The starting design is an antibody Fv modelled against a bacterial HigA family antidote protein, possibly a single domain of it.

Target: MRKHTPIHPGETLNEDFLKPLKMSARALAAHIDVPANRITRIVKGETAITADTAVRLEQAFGVSAKVWLGLQAQYELIKTLAATKGRKKIKPLLAA

Starting design: VH: EVQLVESGGGLVKPGGSLRLSCAASGFTDSVLGIHWVRQAPGKGLEWVSSINTIDGNTYYADSVKGRFTISRDNSGNSLFLQMNSLRVEDTAVYYCARTGTDRNSDRPGLYFGNWGQGTLVTVSS VL: QSVLTQTPSASGTPGQRVTISCSGSRSNIGSNRVYWFQQFPGAAPQLLIYRNNNRHSGVPARFSGSKSDTSASLAISGLRSEDEAHYYCAAWDDSLDYWVFGGGTKVTVL

Co-folded model of the target and the binder:
Amino acid sequence: MRKHTPIHPGETLNEDFLKPLKMSARALAAHIDVPANRITRIVKGETAITADTAVRLEQAFGVSAKVWLGLQAQYELIKTLAATKGRKKIKPLLAA
Amino acid sequence: EVQLVESGGGLVKPGGSLRLSCAASGFTDSVLGIHWVRQAPGKGLEWVSSINTIDGNTYYADSVKGRFTISRDNSGNSLFLQMNSLRVEDTAVYYCARTGTDRNSDRPGLYFGNWGQGTLVTVSS
Amino acid sequence: QSVLTQTPSASGTPGQRVTISCSGSRSNIGSNRVYWFQQFPGAAPQLLIYRNNNRHSGVPARFSGSKSDTSASLAISGLRSEDEAHYYCAAWDDSLDYWVFGGGTKVTVL
């Protein structure tokens, strides 16, 4: 049921990490040596967490880069499933 | 496993000072914040102060700002709370607690997973 | 006065379901994750629930958390005598810019 907006991983970064640590997006960006607007745009849900950002977040927080990229992939999957709900089903290639 | 042990509590008169210590042991490379939380007798929990282990910044509740100072030593495993100008309303058990993540965690998020046993501070005439 | 409002007590007999409520505002529970702590007499609080409904490691499945709008609930199904304790909710508050706690609920097993 796709009536809910998918959760961008920037919400996870902001609400589960930055807010409880009292850390601004700018402070995090400075700590991991990226431009401040990279982090602020992720938090706003405007851009994706890339592999480069995910590796840097792993070093900063100890949460695997794979987890950050997985959150991004799940976000994209949910968006795509919602956008293609009326699409004609593709026939399976295997008789299982 | 991270363990936290508080010490330094005691009886002090209003206007006096005490210094609390929190010794941390165990594996701590995923510790992102260490907090002091207090509990007045028969009352609930109140957050007091924290230090962010990534950037070293310190934070205080309005009720203690200007009177309490949080710090840690260079080894990184001891936390202190210097309490000055103590008032009767500062009477409480003081706990240290950590926030952090598991290394390579499959469940993203911070949590208060480890607490010390607490140390009692009594401020009375 | 705690920022989050909890009823002061709840009770049940073994095997019953007990629900604890925690009422806040848009600046705390409405916008941020809810945590629950269990505290036995003479002991430090222990984390029970984080991120609204995730059980901490070792917490039995009979404990469950939920939130709706500006309120949160902790439910204990199959109540046991060892569940007799104080329970506290907590959340970050965007307006106050620090952590806020509920006043606690004493759960009594009859």

All structures and binding changes here are a computational model's predictions, not experimental observations. Numbering runs sequentially along each chain. Binder residues are marked VH or VL, and unmarked residues belong to the target.

The VH domain covers a largely hydrophobic patch. In CDR-H3, VH Pro108 rests against Thr12, Phe17, Val67 and Leu71, and VH Leu110 against Asp16, Phe17, Pro20 and Leu21. In CDR-H2, VH Asn52 hydrogen-bonds to the Leu21 backbone. The VL domain meets the neighbouring charges: VL Arg33 and VL Arg51 pair with Asp16, VL Asp94 with Lys19, and VL Asp97 with Lys22. This design is our first baseline.

## VH 108 and 111

Q: Is the VH Pro108Leu + VH Tyr111Trp mutant predicted to bind better than the baseline, worse, or the same?

A: Much better. VH Leu108 keeps proline's contacts with Phe17 and Val67, trading Thr12 and Leu71 for Val63. Where VH Tyr111 has no stable contact, tryptophan lies against Pro20 and Leu21 and hydrogen-bonds to the Asp16 backbone. Larger side chains plausibly cover this hydrophobic surface more fully, though neither edit can be credited alone. Both enter the baseline.

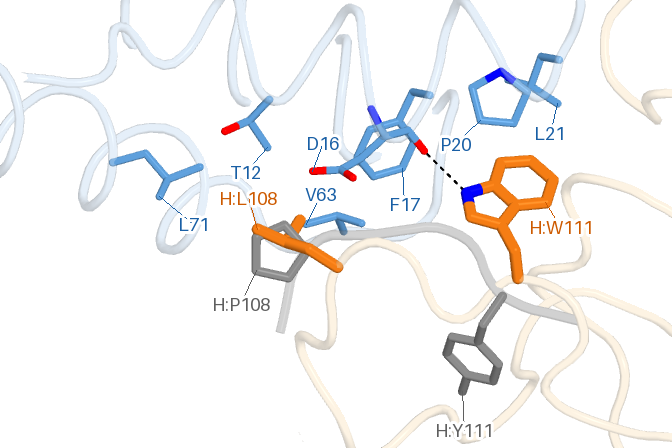
VH Pro108Leu + VH Tyr111Trp near Asp16, Phe17, Pro20 and Leu21, with old side chains gray, new ones orange and target residues blue. In every panel, a dashed line is a polar contact in that particular model; the description keeps to bonds found in a majority of the models.

## VH 106 and 111

Q: Does VH Asp106Ser + VH Trp111Tyr improve predicted recognition of the target?

A: No, it worsens sharply. Serine only grazes Val67, which VH Asp106 sits against. Restoring tyrosine removes the hydrogen bond to Asp16 and the packing of VH Trp111 on Pro20 and Leu21. This fits a useful role for tryptophan, but the serine may share the blame. The baseline stays.

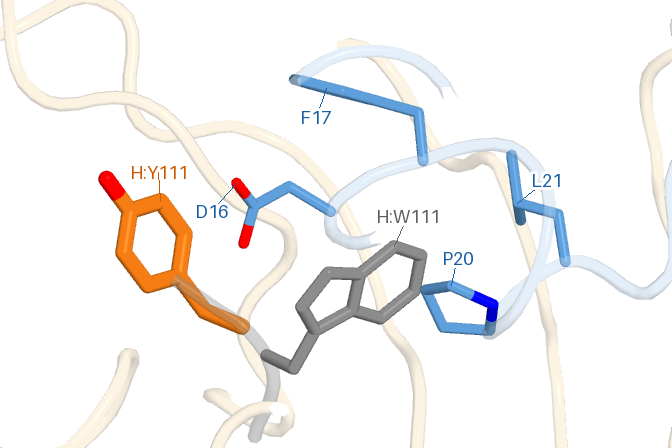
VH Trp111Tyr beside Asp16, Phe17, Pro20 and Leu21.

## VH 52 and 106

Q: Does VH Asn52Asp + VH Asp106Val strengthen binding in the model?

A: No, binding gets much weaker. In the baseline, VH Asn52 touches Leu21 and bonds to its backbone, while VH Asp106 meets Val67. The mutant cannot be placed reliably, so its contacts are unknown. Valine might seem a natural neighbour for Val67, but this pair cannot tell us what it does alone.

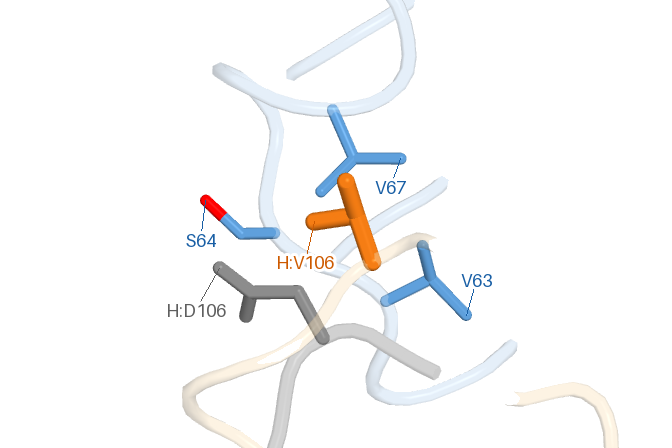
VH Asp106Val near Val63, Ser64 and Val67, with the mutant laid onto the baseline's pose.

## VH 33

Q: What is our best estimate: does VH Gly33Phe strengthen, weaken or preserve binding?

A: It weakens binding greatly, by this estimate. VH Gly33, in CDR-H1, has no lasting target contact, and the mutant finds no dependable pose. There may be no room for a ring, or the loop may need glycine's flexibility. A position without contacts is not necessarily free to change.

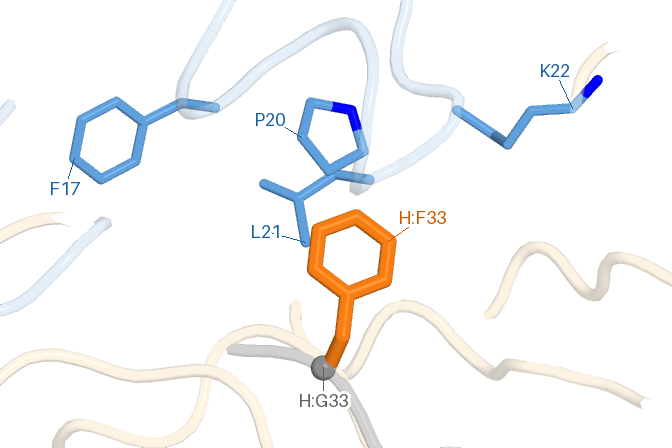
VH Gly33Phe near Phe17, Pro20, Leu21 and Lys22, with the mutant laid onto the baseline's pose.

## VH 55

Q: Does the VH Asp55Ser mutant come out better, worse or the same in predicted binding?

A: Worse. VH Asp55, in CDR-H2, leans on Met23, whereas the shorter serine has no consistent contact. Nearby, VH Asn57 loses its hydrogen bond to the Lys22 backbone. Aspartate may help both by reaching Met23 and by shaping the loop, and we keep it.

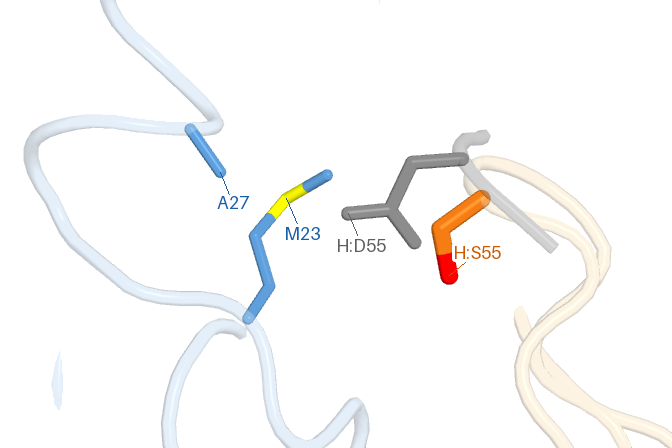
VH Asp55Ser beside Met23 and Ala27.

## VL 51

Q: Is VL Arg51Gln expected to improve recognition?

A: No, predicted recognition is far poorer. VL Arg51, in CDR-L2, lies against Asp16 and forms a salt bridge with it. Glutamine is shorter and uncharged, and the mutant's placement is uncertain. The likely lesson is that Asp16 needs this positive partner, even with VL Arg33 still present.

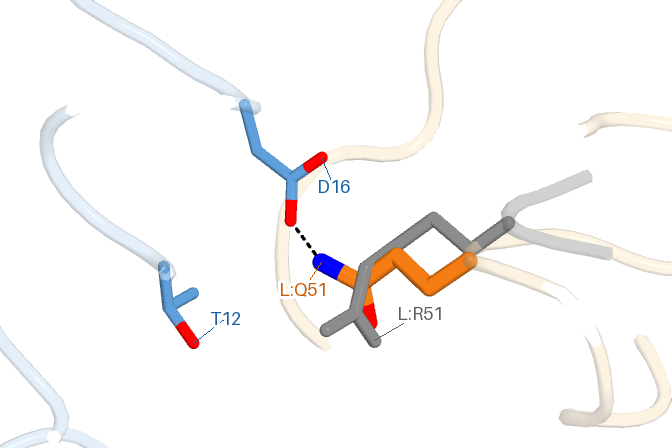
VL Arg51Gln beside Thr12 and Asp16.

## VL 31

Q: Does VL Ser31Glu strengthen predicted binding?

A: No, binding stays about the same. Serine and glutamate alike only brush Glu15 and Lys19 from CDR-L1. At this rim position the new charge is probably too exposed to water for attraction or repulsion to matter much. The baseline keeps serine.

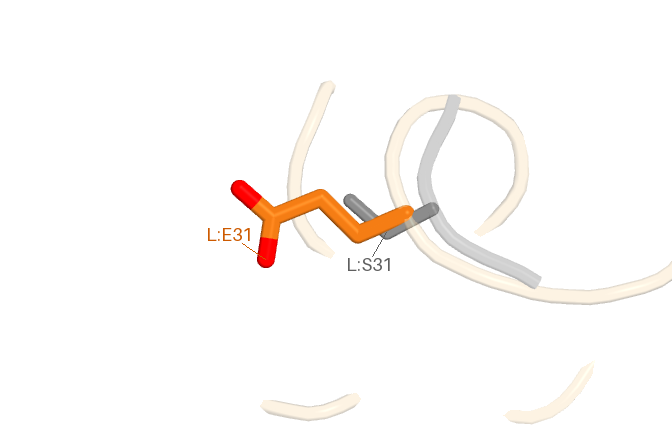
VL Ser31Glu, with no target residue close enough to be drawn.

## An aromatic ring at VH 52

Q: Would we estimate that VH Asn52Phe strengthens, weakens or preserves binding?

A: It weakens binding substantially, by this estimate. Phenylalanine still touches Leu21 but cannot hydrogen-bond to its backbone. VH Ile54 also leaves His31, VH Asn57 loses its bond to Lys22, and VL Arg33 trades packing on Asp16 for a hydrogen bond to Thr12. The ring appears to disturb the wider fit as well as removing a polar anchor.

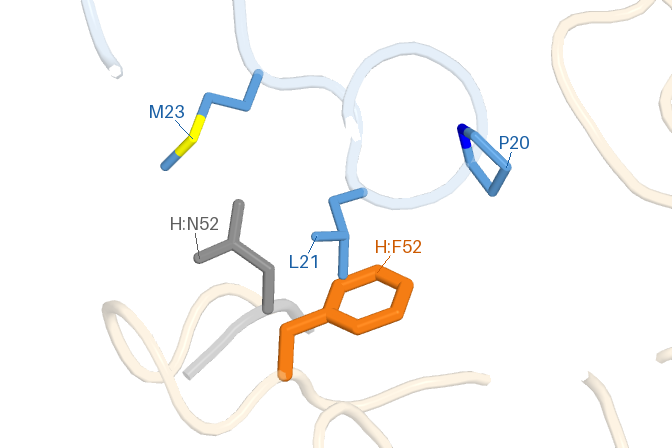
VH Asn52Phe beside Pro20, Leu21 and Met23.

## VL 92

Q: Is the VL Trp92Glu mutant a better, worse or equal binder in the model?

A: Much worse. VL Trp92, in CDR-L3, spreads across Lys19, Pro20 and Lys22, and with glutamate the model settles on no trustworthy pose. The lysines might seem to invite an acid, but they already have aspartate partners. Their hydrocarbon stems and the proline ring probably favor a broad aromatic face.

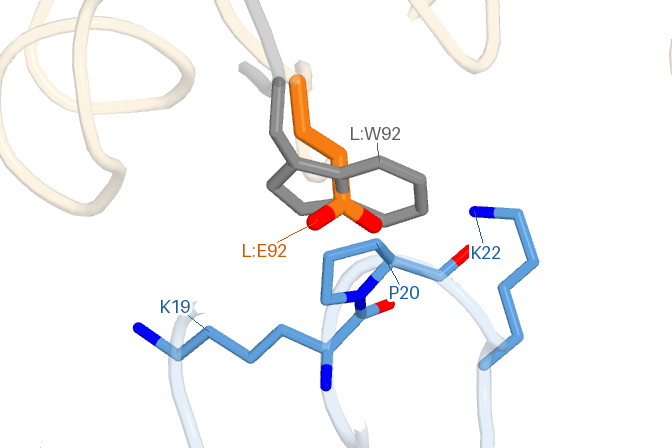
VL Trp92Glu beside Lys19, Pro20 and Lys22.

## An acid at VH 52

Q: Does VH Asn52Asp alone improve computed recognition?

A: No, it worsens greatly, and again no reliable pose emerges. Aspartate matches asparagine in size but lacks its hydrogen-bond donor, so it could not donate to the Leu21 backbone and would put a charge beside a hydrophobic residue. This edit is enough to account for the earlier loss alongside VH Asp106Val, whose own effect remains unknown.

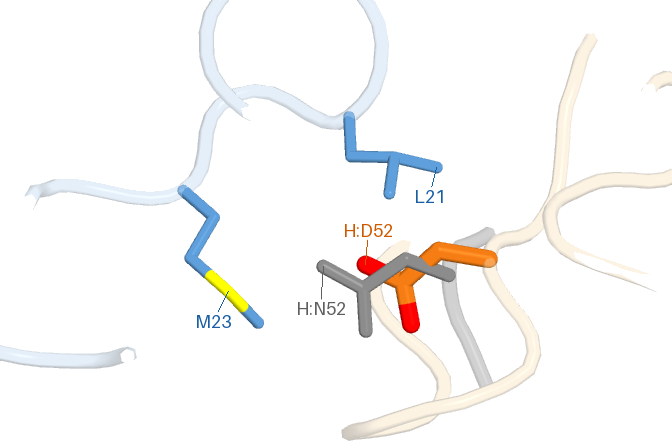
VH Asn52Asp beside Leu21 and Met23.

## A hydroxyl at VH 52

Q: Is VH Asn52Ser predicted to strengthen binding?

A: No, binding gets weaker, though less severely than with phenylalanine or aspartate. Serine loses the backbone bond and scarcely reaches Leu21, while VL Arg33 gains a hydrogen bond to Thr12. Together, these substitutions suggest that the site needs a compact, neutral donor with enough reach. Asparagine stays.

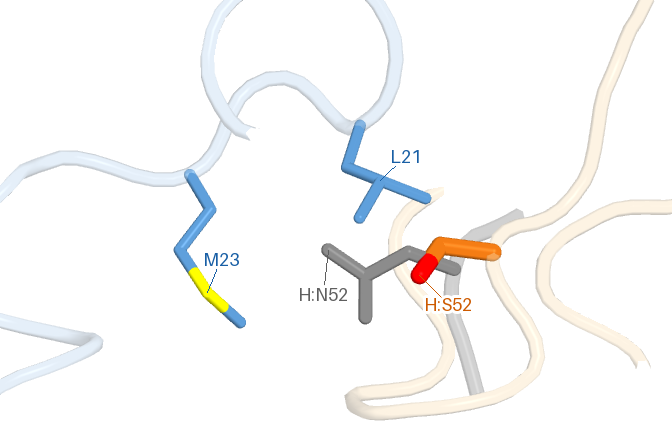
VH Asn52Ser beside Leu21 and Met23.

## VH 59

Q: By our best estimate, does VH Tyr59Phe strengthen, weaken or preserve binding?

A: It strengthens predicted binding. In the baseline, VH Tyr59 of CDR-H2 rests on Lys22 and hydrogen-bonds to the Pro20 backbone. Phenylalanine keeps the packing and gives up the bond, so the contacts do not explain the gain. Perhaps burying the hydroxyl costs more than its bond repays. This mutant becomes the baseline.

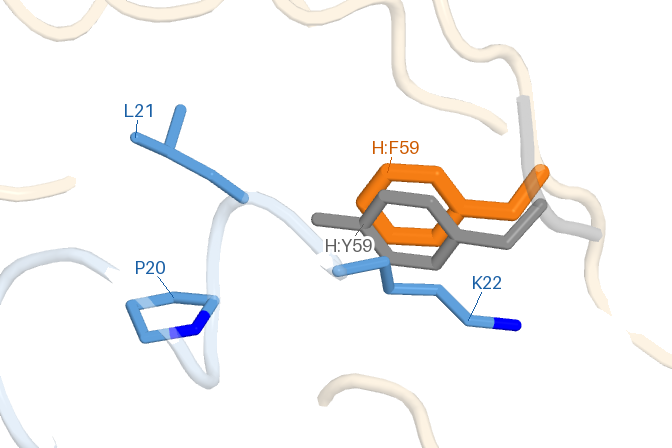
VH Tyr59Phe beside Pro20, Leu21 and Lys22.

## An acid at VH 59

Q: Is predicted binding better, worse or the same for the VH Phe59Glu mutant?

A: Far worse. Glutamate still lies against Lys22 and even forms a salt bridge with it, while VH Asn57 loses its bond to that residue's backbone. Both aromatic residues do better here, suggesting that a ring over the lysine's stem is worth more than another charge pair. Phenylalanine stays.

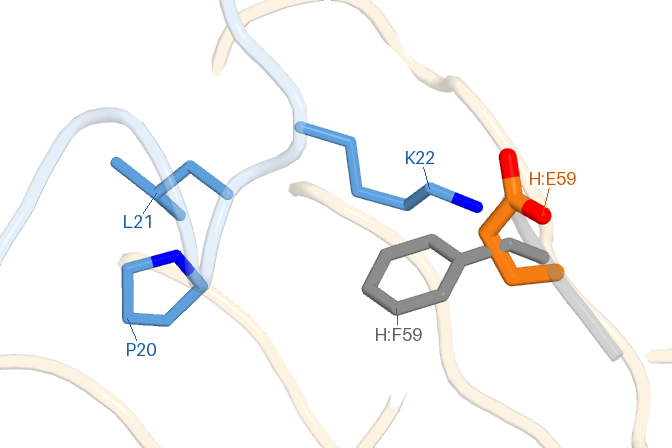
VH Phe59Glu beside Pro20, Leu21 and Lys22.

## VH 57

Q: Does VH Asn57Leu improve recognition in the model?

A: No, recognition is essentially unaffected. Leucine replaces asparagine's hydrogen bond to the Lys22 backbone with packing against the same residue. VH Ile54 gains contact with Leu21, and VL Asp97 a backbone hydrogen bond with Lys22. These changes seem to balance, so losing the VH Asn57 bond probably does not explain earlier setbacks by itself. The edit is not carried forward.

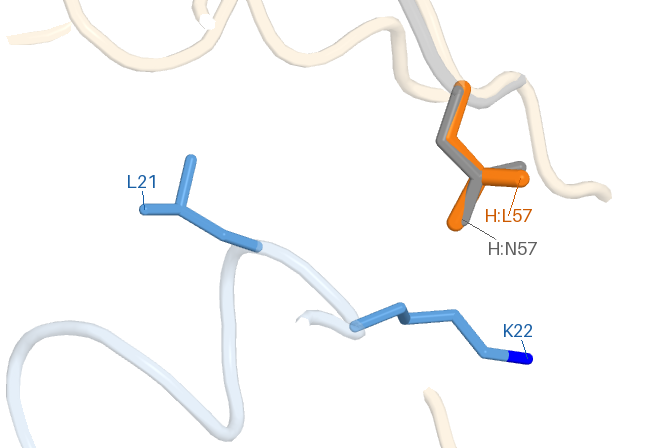
VH Asn57Leu beside Leu21 and Lys22.

## VH 109

Q: Does VH Gly109Val strengthen computed binding?

A: Yes, it does. Glycine hardly meets Asp16, whereas valine fits against both Asp16 and Phe17. Elsewhere in CDR-H3, VH Arg103 gains packing and a salt bridge with Glu58, plus a backbone-to-backbone bond with Gly62. VH Leu108 leaves Val63, and VH Asn57 loses its Lys22 bond. Valine plausibly fills a gap and steadies the loop. It joins the baseline.

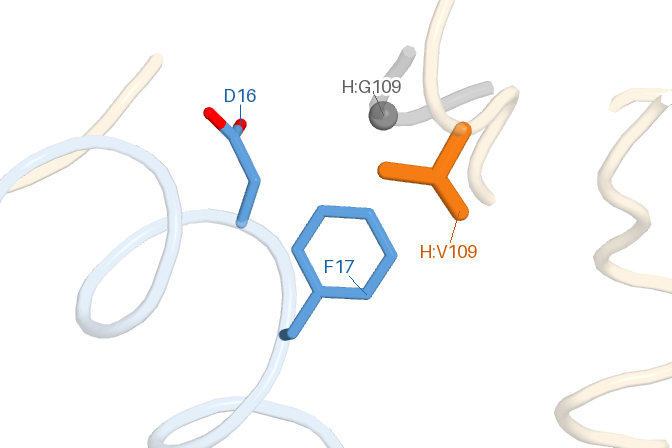
VH Gly109Val beside Asp16 and Phe17.

## VH 30 and VL 99

Q: Should we expect VH Ser30Leu + VL Trp99Met to strengthen, weaken or preserve binding?

A: They weaken it greatly, by this estimate. In the baseline, VH Ser30 skims Phe61 and Gly62 from CDR-H1, and VL Trp99 presses on Pro20 from CDR-L3. The mutant has no convincing pose. Leucine may crowd its surroundings, or methionine may be a poor substitute for a flat ring against proline; we cannot separate the two. Neither is kept.

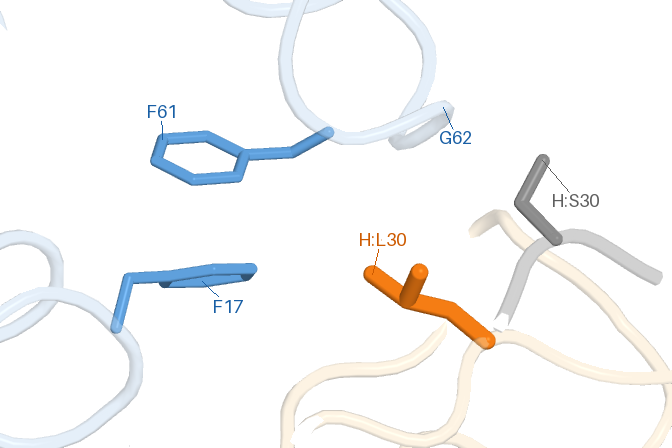
VH Ser30Leu beside Phe17, Phe61 and Gly62.

## VH 103

Q: Is the VH Arg103Lys mutant predicted to be better than the baseline, worse, or the same?

A: About the same. Lysine loses arginine's salt bridge with Glu58 and its packing on Glu58 and Gly62, but keeps the backbone-to-backbone bond with Gly62. The side-chain contacts therefore seem to add little, which suggests that the salt bridge is not the main source of the gain from VH Gly109Val. The baseline keeps arginine.

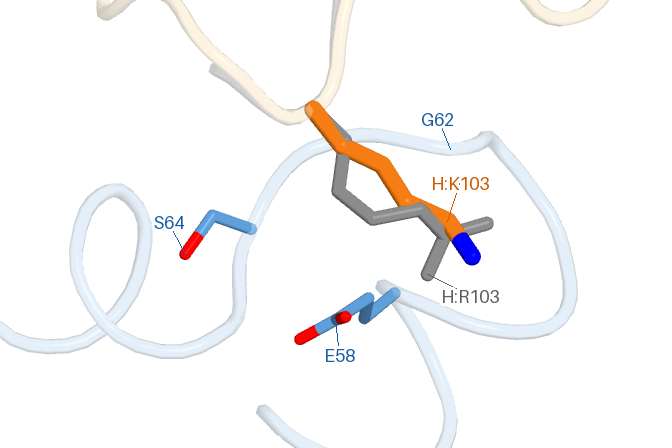
VH Arg103Lys beside Glu58, Gly62 and Ser64.

## What the predictions favor

The best design carries VH Tyr59Phe + VH Pro108Leu + VH Gly109Val + VH Tyr111Trp. It is predicted to bind far better than the start, with a confidently modelled interface.

Final design: VH: EVQLVESGGGLVKPGGSLRLSCAASGFTDSVLGIHWVRQAPGKGLEWVSSINTIDGNTFYADSVKGRFTISRDNSGNSLFLQMNSLRVEDTAVYYCARTGTDRNSDRLVLWFGNWGQGTLVTVSS VL: QSVLTQTPSASGTPGQRVTISCSGSRSNIGSNRVYWFQQFPGAAPQLLIYRNNNRHSGVPARFSGSKSDTSASLAISGLRSEDEAHYYCAAWDDSLDYWVFGGGTKVTVL

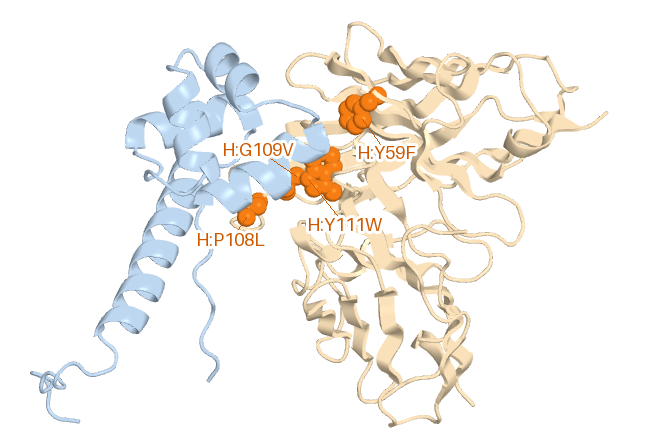
The final complex, with the target pale blue, the binder pale orange and side chains that differ from the start as orange spheres.

The predictions favor close hydrophobic cover around Phe17, Pro20 and Leu21. VH Leu108 reaches Thr12, Phe17, Val67 and Leu71, VH Val109 fills in beside Asp16 and Phe17, and VH Trp111 covers Pro20 and Leu21 while bonding to the Asp16 backbone. The leucine and tryptophan are supported as a pair. Along Lys19 to Lys22, aromatic faces are favored at VH Phe59 and VL Trp92, with VL Trp99 also meeting Pro20.

The polar needs are specific: a neutral amide at VH Asn52 for the Leu21 backbone, and a positive VL Arg51 for Asp16. VH Asp55 is preferred to serine. VL Arg33, VL Asp94 and VL Asp97 supply further salt bridges, though their importance is untested. VL 31, VH 57 and VH 103 tolerate the substitutions tried.

The predictions argue against bulk at VH Gly33, against a ring, an acid or a shorter side chain at VH Asn52, and against removing the charge of VL Arg51. They also disfavor trading an aromatic ring for an acid just because a target lysine is near.